The target is the SH2 domain of the proto-oncogene tyrosine-protein kinase FES/FPS.

Target sequence: GSSGSSGEVQKPLHEQLWYHGAIPRAEVAELLVHSGDFLVRESQGKQEYVLSVLWDGLPRHFIIQSLDNLYRLEGEGFPSIPLLIDHLLSTQQPLTKKSGVVLHRAVPSGPSSG

The starting binder is an antibody Fv: VH: EVQLQQSGAELVRAGSSVKMSCKASGYTFIEFDMNWVKQRPGQGLEWIGYIEPFNGNTKYNEKFKGKTTLTVDKSSSTAYMQLRSLTSEDSAVYFCARLFSEDNDDTNSYWGQGTTLTVSS VL: DISMTQGTSSLSARLGDRVTISCRASQDIDNHLNWYQQKPDGTVSLLIYYSSKLASGVPSRFSGSGSGTDYSLTISTLEQEDIATYFCQQDLSITSTFGGGTKLEIK

The predicted pose of the binder on its target:
């Protein structure tokens, strides 16, 4: 499991390096390189947060459901999106049974070199 | 703008086959499942199945297995539905639709205008 | 397969009325319930996803509620343009299913 990220998971969503804000869906395909690369963004119209993951050459885009002050995809709800992401990374469980998609590597927002 | 443009009305004899089309534009065709839905006159909506354009994989309502074949042509962004061994029960409007899916962040749905199929005896 | 039952096939209401349309699933669908509107001209659009969330561009007079097997669509103040047939649809399973529809008329 993940032991070194507890401080980072406590940061608000907007401070997470893998949070890309309102970038267009079309830009996501350019950012994700290997299966399991992921980022979180806002959907069109800013109604939902979306977990975007490359899997078998196809970008997949999962709406992060918000209900009763919890965030989830298919299973257990979490009080924050960073906690949900941490859980998926640490357990390596599929995001949904149908998709079989697993998170491997967060893609940081902003420049990777200077 | 997302658009699904379906082929025109069909009048066919019982026992024959028909193939109708659904041309997609305004989005990346391979990223979204294409669903097909049947609606008999004065009746509700009945899900037939979907096809994943990326890989060609299909899933069918059990009632339509053996009746229906779904295919795609990725180069033309067109989905096809073939119905075989037609009977009067197949007379209906058939929609293609990009339905809401939590696996693709489509917070809307997009439906074709429908293709009316009339099967004569 | 998960079957969806809309107990009322037709419903008449007056402009300005509060209207509620019910939908029952044959098993727990964990809020994986969507509502679609079909206008008289045949046009179909999404109204509600995940039981209670408004689709883009849908007026706030529409709302969805429910959990488990029992779900509802509510129109708080019925307007002329709301003449339509309303379908619930589950997407918990890969084999999606629609309810039989509730035709809403204004009288």
């Amino acid at each position: 499991g993940s032991s070194g990220s507890s401080g980072e998971v406590q940061k608000p969503l907007h401070e997470q390096l893998w949070y890309h804000g309102a970038i267009p869906r079309a830009e996501v395909a350019e950012l994700l390189v290997h299966s399991g690369d992921f980022l979180v963004r806002e959907s069109q119209g800013k109604q939902e947060y979306v977990l975007s993951v490359l899997w078998d050459g196809l970008p997949r885009h999962f709406i992060i459901q918000s209900l009763d002050n919890l965030y989830r995809l298919e299973g257990e709800g979490f009080p924050s999106i960073p906690l949900l992401i941490d859980h998926l990374l640490s357990t390596q469980q599929p995001l949904t049974k149908k998709s079989g998609v697993v998170l491997h590597r967060a893609v940081p927002s902003g420049p990777s070199s200077g | 703008e997302v658009q699904l443009q379906q082929s025109g009305a069909e009048l066919v004899r019982a026992g024959s086959s028909v193939k109708m089309s659904c041309k997609a534009s305004g989005y990346t065709f391979i990223e979204f499942d294409m669903n097909w839905v049947k609606q008999r006159p004065g009746q509700g909506l009945e899900w037939i199945g979907y096809i994943e354009p990326f890989n060609g994989n299909t899933k069918y309502n059990e009632k339509f297995k053996g009746k229906t074949t779904l295919t795609v042509d990725k180069s033309s962004s067109t989905a096809y539905m073939q119905l075989r061994s037609l009977t009067s029960e197949d007379s209906a409007v058939y929609f293609c639709a990009r339905l809401f899916s939590e696996d693709n962040d489509d917070t809307n749905s997009y439906w074709g205008q429908g293709t009316t199929l009339t099967v004569s005896s | 397969d998960i079957s969806m039952t809309q107990g009322t096939s037709s419903l008449s209401a007056r402009l300005g009325d509060r209207v509620t349309i019910s939908c029952r699933a044959s098993q727990d669908i964990d809020n994986h319930l969507n509502w679609y509107q079909q206008k008289p001209d045949g046009t179909v659009s999404l109204l509600i996803y995940y039981s209670s969330k408004l689709a883009s561009g849908v007026p706030s007079r529409f709302s969805g509620s429910g959990s488990g097997t029992d779900y509802s669509l509510t129109i708080s103040t019925l307007e002329q343009e709301d003449i339509a047939t309303y379908f619930c649809q589950q997407d918990l399973s890969i084999t999606s299913t629609f309810g039989g529809g509730t035709k809403l008329e204004i009288k």

The site centres on a target strand that includes Arg60, His61, Phe62, Ile63 and Gln65, with the charged Arg25, Arg41, Glu48 and Lys98 around it. Antibody residues are always labelled heavy or light, and all others belong to the target. Numbering runs sequentially along each chain and follows no antibody scheme. Nothing here is measured experimentally: structures and binding effects alike are computational predictions.

Trial 1 makes heavy E102P in CDR-H3, where the glutamate forms a backbone hydrogen bond with Ile63. The mutant is predicted to bind better and becomes the running best. Proline keeps that bond, while heavy Tyr50 now meets Lys98 and light Asn31 meets Leu67. Removing a charge from this acidic loop, or changing its preferred shape, may help it settle.

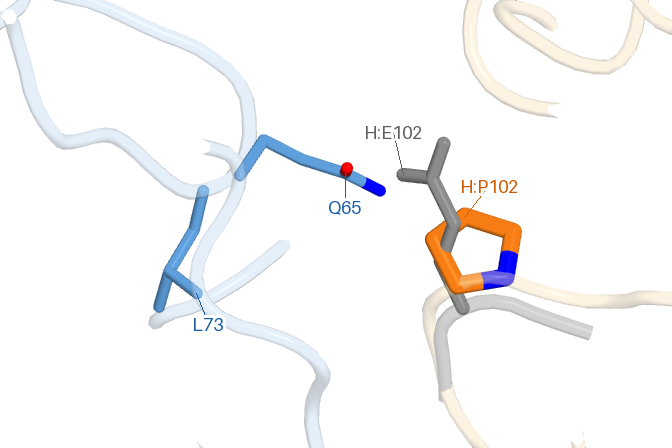
Heavy E102P near Gln65 and Leu73, with the old side chain gray, the new one orange and target residues blue. The close-ups each come from a single predicted structure, whose polar contacts are dashed; the text counts only contacts that most of the models share.

Trial 2 pairs heavy F32N with light Y50W. The phenylalanine rests against Arg25, and the tyrosine against Gln65 and Leu67. Predicted binding is worse, so both mutations are dropped. The asparagine finds no lasting partner, the tryptophan lies on Ile63 and Gln65, and heavy Phe100 loses Ile63. Either mutation could be responsible.

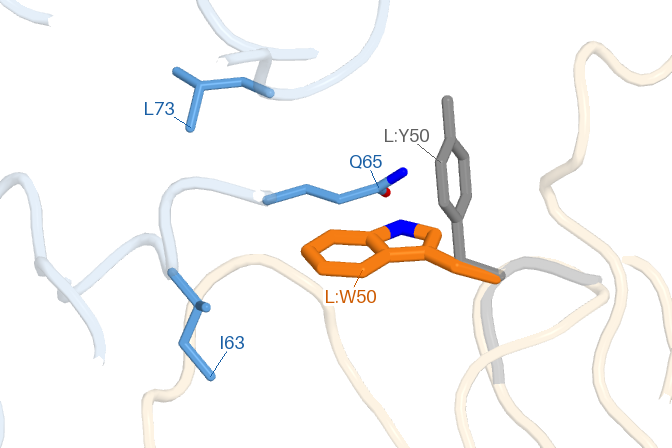
Light Y50W with Ile63, Gln65 and Leu73, the old binder overlaid on the new pose.

Trial 3, heavy F100H, changes the ring lying against Ile63. The prediction is about the same, and phenylalanine stays. Histidine only grazes Ile63, and heavy Asp33 loses its salt bridge to Lys98. The contacts do not explain why these losses are tolerated.

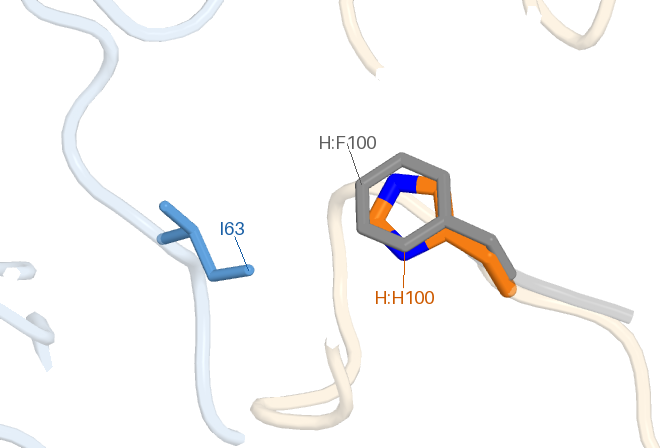
Heavy F100H beside Ile63.

In trial 4, light L54I alters a CDR-L2 leucine that just brushes Gln47. Predicted binding is essentially unchanged, and the mutation is set aside. Isoleucine makes equally little contact, suggesting a peripheral position.

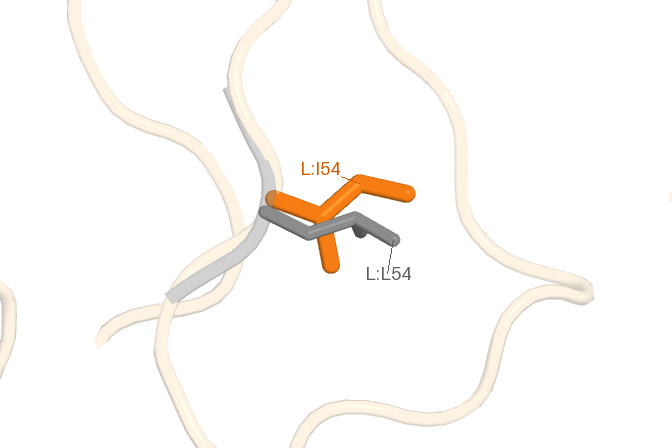
Light L54I, with no target residue near enough to draw.

Trial 5 tests heavy E31N in CDR-H1, where the glutamate forms a salt bridge with Arg25. This design is predicted to bind worse and is discarded. Asparagine merely skims Leu58, so the lost charge pair is the likely cost.

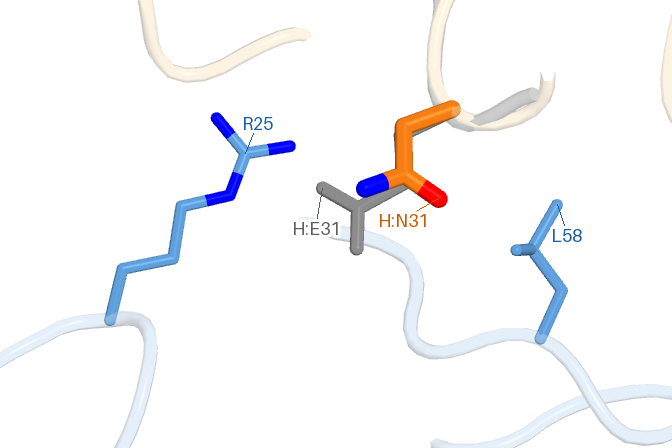
Heavy E31N with Arg25 and Leu58.

Trial 6, light Y50F, removes the hydroxyl from the CDR-L2 tyrosine resting on Gln65 and Leu67. Modelled binding holds level, and tyrosine remains. Phenylalanine keeps the Gln65 contact, which suggests that neither the hydroxyl nor this ring's contact with Leu67 is essential.

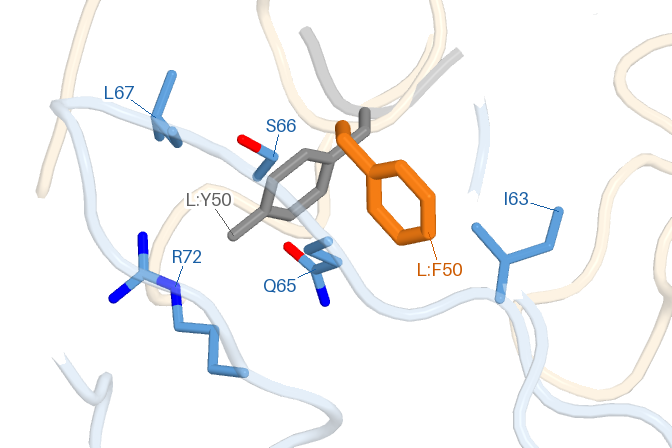
Light Y50F among Ile63, Gln65, Ser66, Leu67 and Arg72.

Trial 7 replaces the same ring over Gln65 and Leu67 with an acid, light Y50E. Binding is predicted to be far worse, and the running best stands. Glutamate hardly reaches Gln65, the antibody shifts, and heavy Phe100 loses Ile63 while heavy Asp33 and heavy Tyr50 lose Lys98. The ring probably provides a broad seat that a flexible, charged side chain cannot.

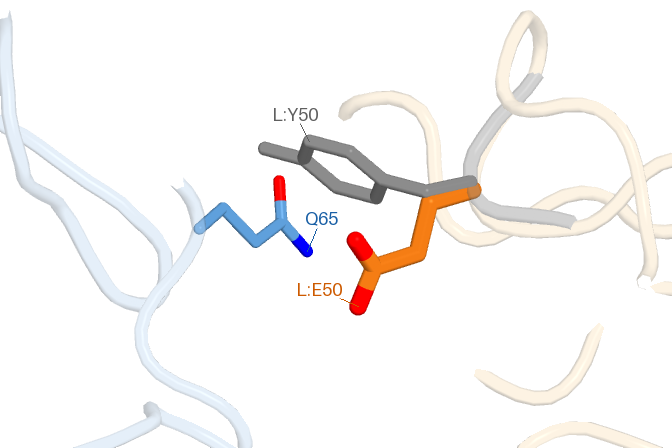
Light Y50E beside Gln65, the old binder overlaid on the new pose.

Trial 8 makes heavy D105Y. The aspartate forms salt bridges with Arg25 and Arg41 and sits against Val50 and His61. The variant is predicted to bind about as well and is not adopted. Tyrosine gives up both bridges but touches Ser43, Val50, His61 and Ile63, with backbone hydrogen bonds to Arg25 and His61. These contacts may offset the lost charge pairing.

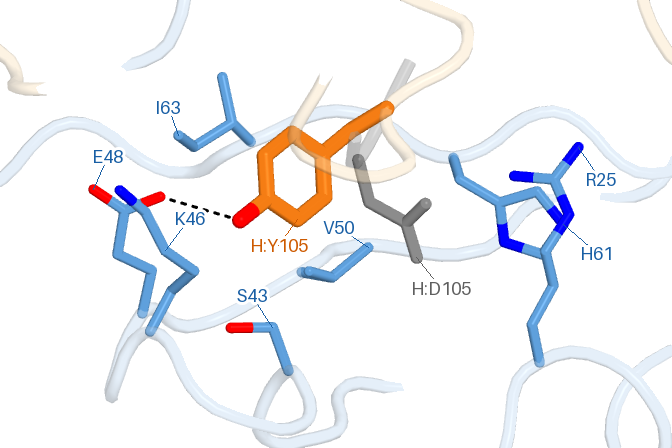
Heavy D105Y with Arg25, Ser43, Val50, His61, Ile63 and their neighbours.

Trial 9, light L92I, changes a CDR-L3 leucine in marginal contact with Glu74. No real difference in binding is predicted, so leucine stays. Isoleucine has no consistent partner, and there was probably little to lose.

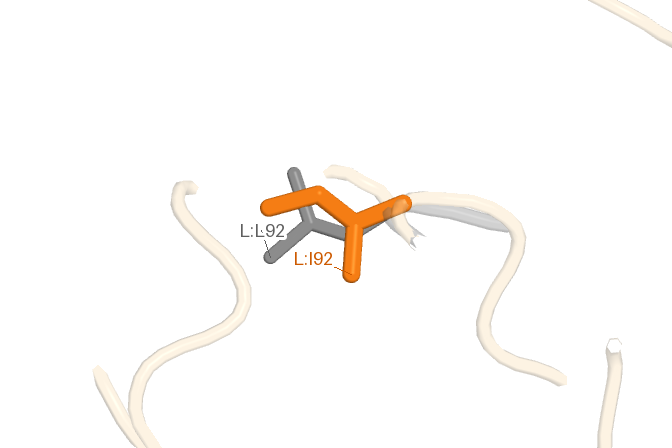
Light L92I, with no target residue within drawing range.

Trial 10 combines heavy D103E and light D30S. In the running best, the heavy aspartate lies against Phe62 and the light one forms a salt bridge with Arg72. The pair is predicted to bind better, and both mutations carry forward. Heavy Glu103 bridges to Arg60, contacts Phe62 and Thr96, and hydrogen bonds to Thr96, while light Ser30 makes no stable contact. Glutamate's extra methylene plausibly gives it the reach, though this trial cannot separate the two mutations.

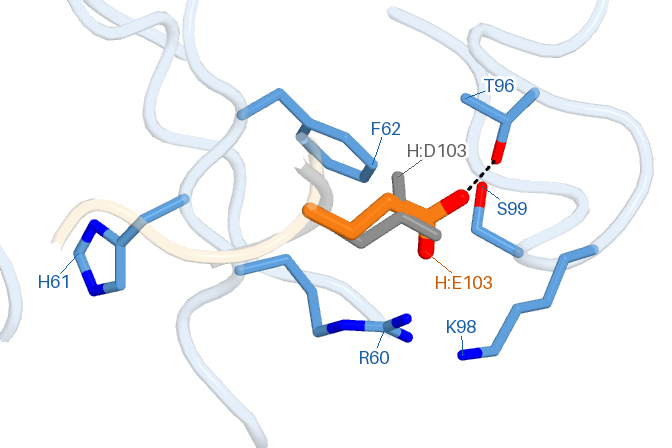
Heavy D103E with Arg60, His61, Phe62, Thr96, Lys98 and Ser99.

Trial 11 applies heavy P102T to the proline whose backbone bonds with Ile63. Computed binding is much the same, and proline is retained. Threonine preserves the bond and adds contact with Gln65. Proline's ring therefore seems dispensable, and the gain in trial 1 may owe more to removing glutamate.

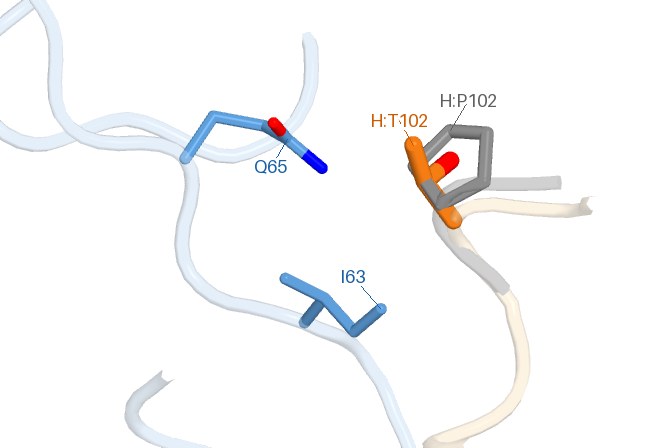
Heavy P102T beside Ile63 and Gln65.

In trial 12, heavy N104S shortens a residue that shares a backbone hydrogen bond with His61. Better binding is predicted, making this the running best. Serine's backbone bonds with both His61 and Ile63. The smaller side chain may let the loop lie closer along the target strand.

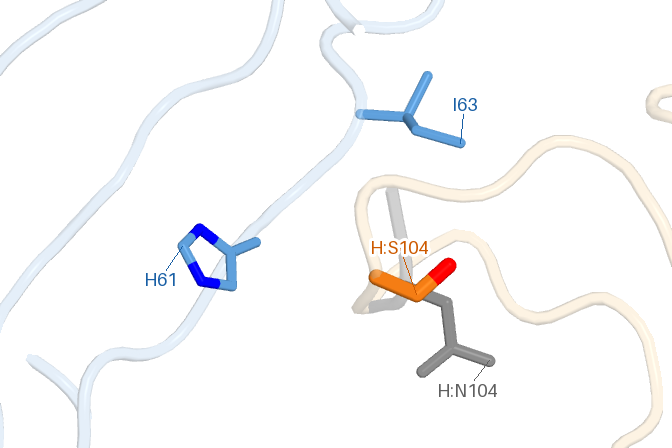
Heavy N104S beside His61 and Ile63.

Trial 13, light S56G, removes a CDR-L2 side chain with no regular target contact. The prediction hardly moves, and serine stays. Glycine comes only faintly into contact with Gln47, apparently too little to matter.

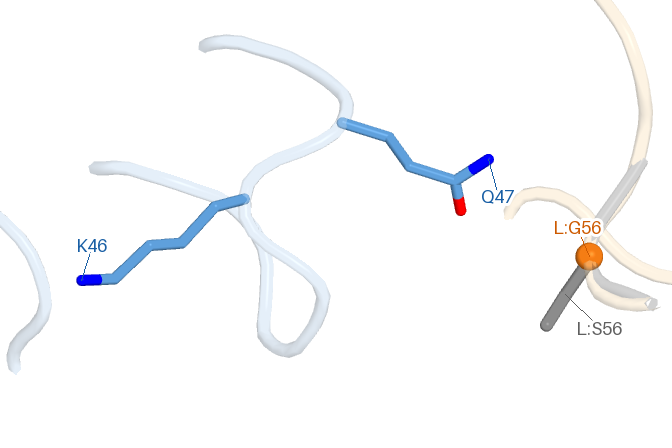
Light S56G near Lys46 and Gln47.

Trial 14 makes heavy D105N, neutralizing the aspartate that pairs with Arg25 and Arg41 and touches Val50 and His61. The design is predicted to bind far worse, so aspartate remains. Asparagine hydrogen bonds to Arg25 and still touches Val50, but both bridges vanish and heavy Glu103 loses Thr96. Unlike tyrosine, it probably offers too little new surface to repay the missing charge.

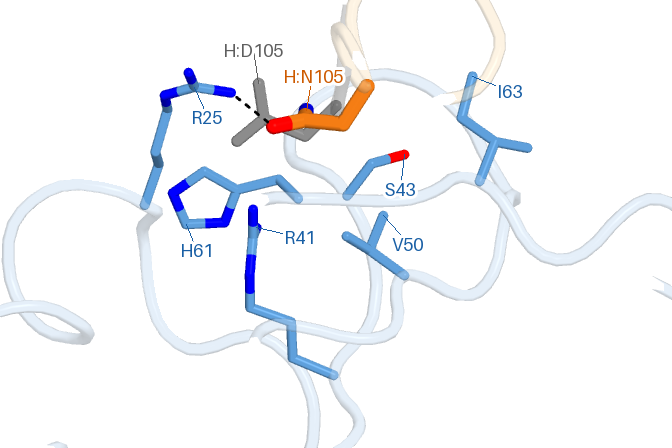
Heavy D105N with Arg25, Arg41, Ser43, Val50, His61 and Ile63.

Trial 15, heavy E103S, replaces the glutamate that bridges to Arg60 and touches Phe62, Thr96 and Lys98, close to the like-charged Glu74. Predicted binding is far worse, and the mutation is dropped. Serine keeps only Phe62, and heavy Ser104 loses its bond with Ile63. The long acid's contacts appear to outweigh any repulsion from Glu74.

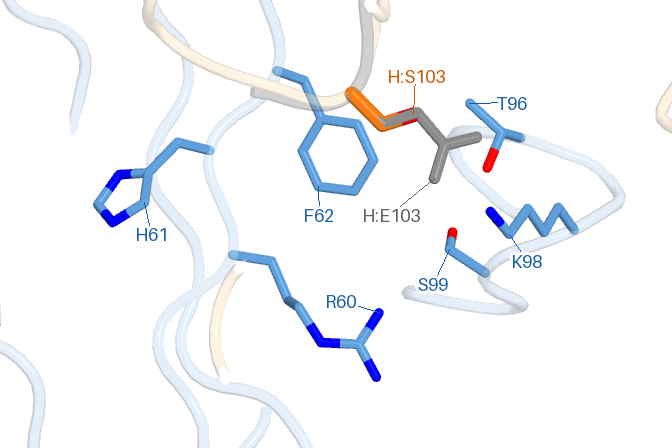
Heavy E103S with Arg60, His61, Phe62, Thr96, Lys98 and Ser99.

Trial 16 exchanges the ring on Ile63 for a branched side chain, heavy F100I. This variant is expected to bind far worse, and phenylalanine stays. Isoleucine makes no sustained contact, and heavy Pro102 and heavy Ser104 both lose their backbone bonds with Ile63. Since histidine is tolerated, a flat ring may support the loop in a way that hydrophobicity alone does not.

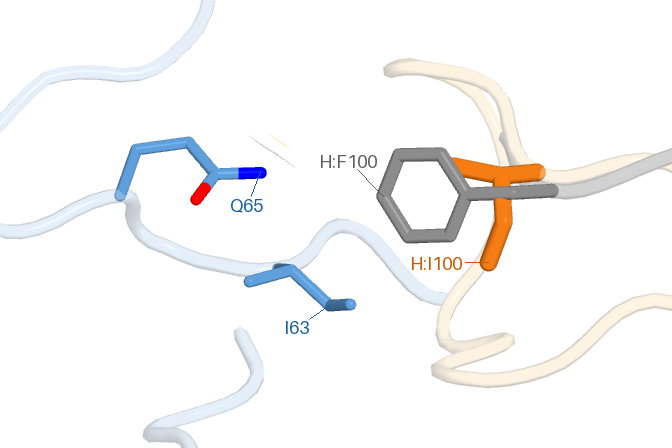
Heavy F100I beside Ile63 and Gln65.

The overall best is the design from trial 12, carrying heavy E102P, heavy D103E, heavy N104S and light D30S. It is predicted to bind far better than the start, and its interface is modelled with confidence.

Final sequence: VH: EVQLQQSGAELVRAGSSVKMSCKASGYTFIEFDMNWVKQRPGQGLEWIGYIEPFNGNTKYNEKFKGKTTLTVDKSSSTAYMQLRSLTSEDSAVYFCARLFSPESDDTNSYWGQGTTLTVSS VL: DISMTQGTSSLSARLGDRVTISCRASQDISNHLNWYQQKPDGTVSLLIYYSSKLASGVPSRFSGSGSGTDYSLTISTLEQEDIATYFCQQDLSITSTFGGGTKLEIK

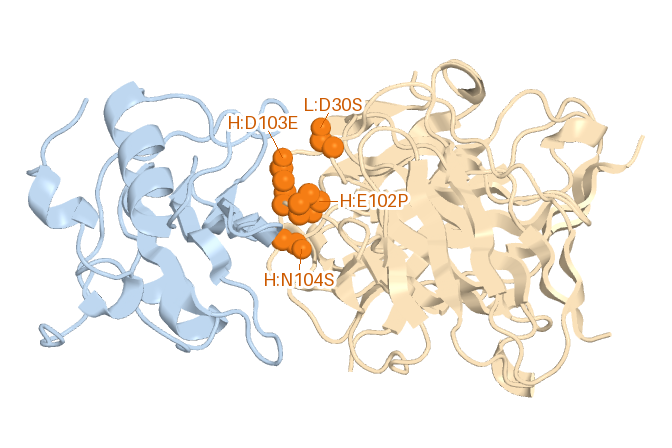
The whole final complex, target pale blue and binder pale orange, with side chains that differ from the start as orange spheres.

Against this target, the predictions favor a CDR-H3 whose backbone pairs with His61 and Ile63. That loop does best with a flat ring at heavy 100, an uncharged proline or threonine at heavy 102, and a small serine at heavy 104. Acids meet the surrounding arginines: glutamate at heavy 31 for Arg25, glutamate at heavy 103 for Arg60, and aspartate at heavy 105 for Arg25 and Arg41, although tyrosine there does about as well in an earlier design. Light 50 suits tyrosine or phenylalanine against Gln65.

The changes to avoid are asparagine at heavy 31 or heavy 105, serine at heavy 103, isoleucine at heavy 100, glutamate at light 50, and heavy F32N combined with light Y50W. Small changes at the rim, at light 54, light 56 and light 92, bring no predicted gain.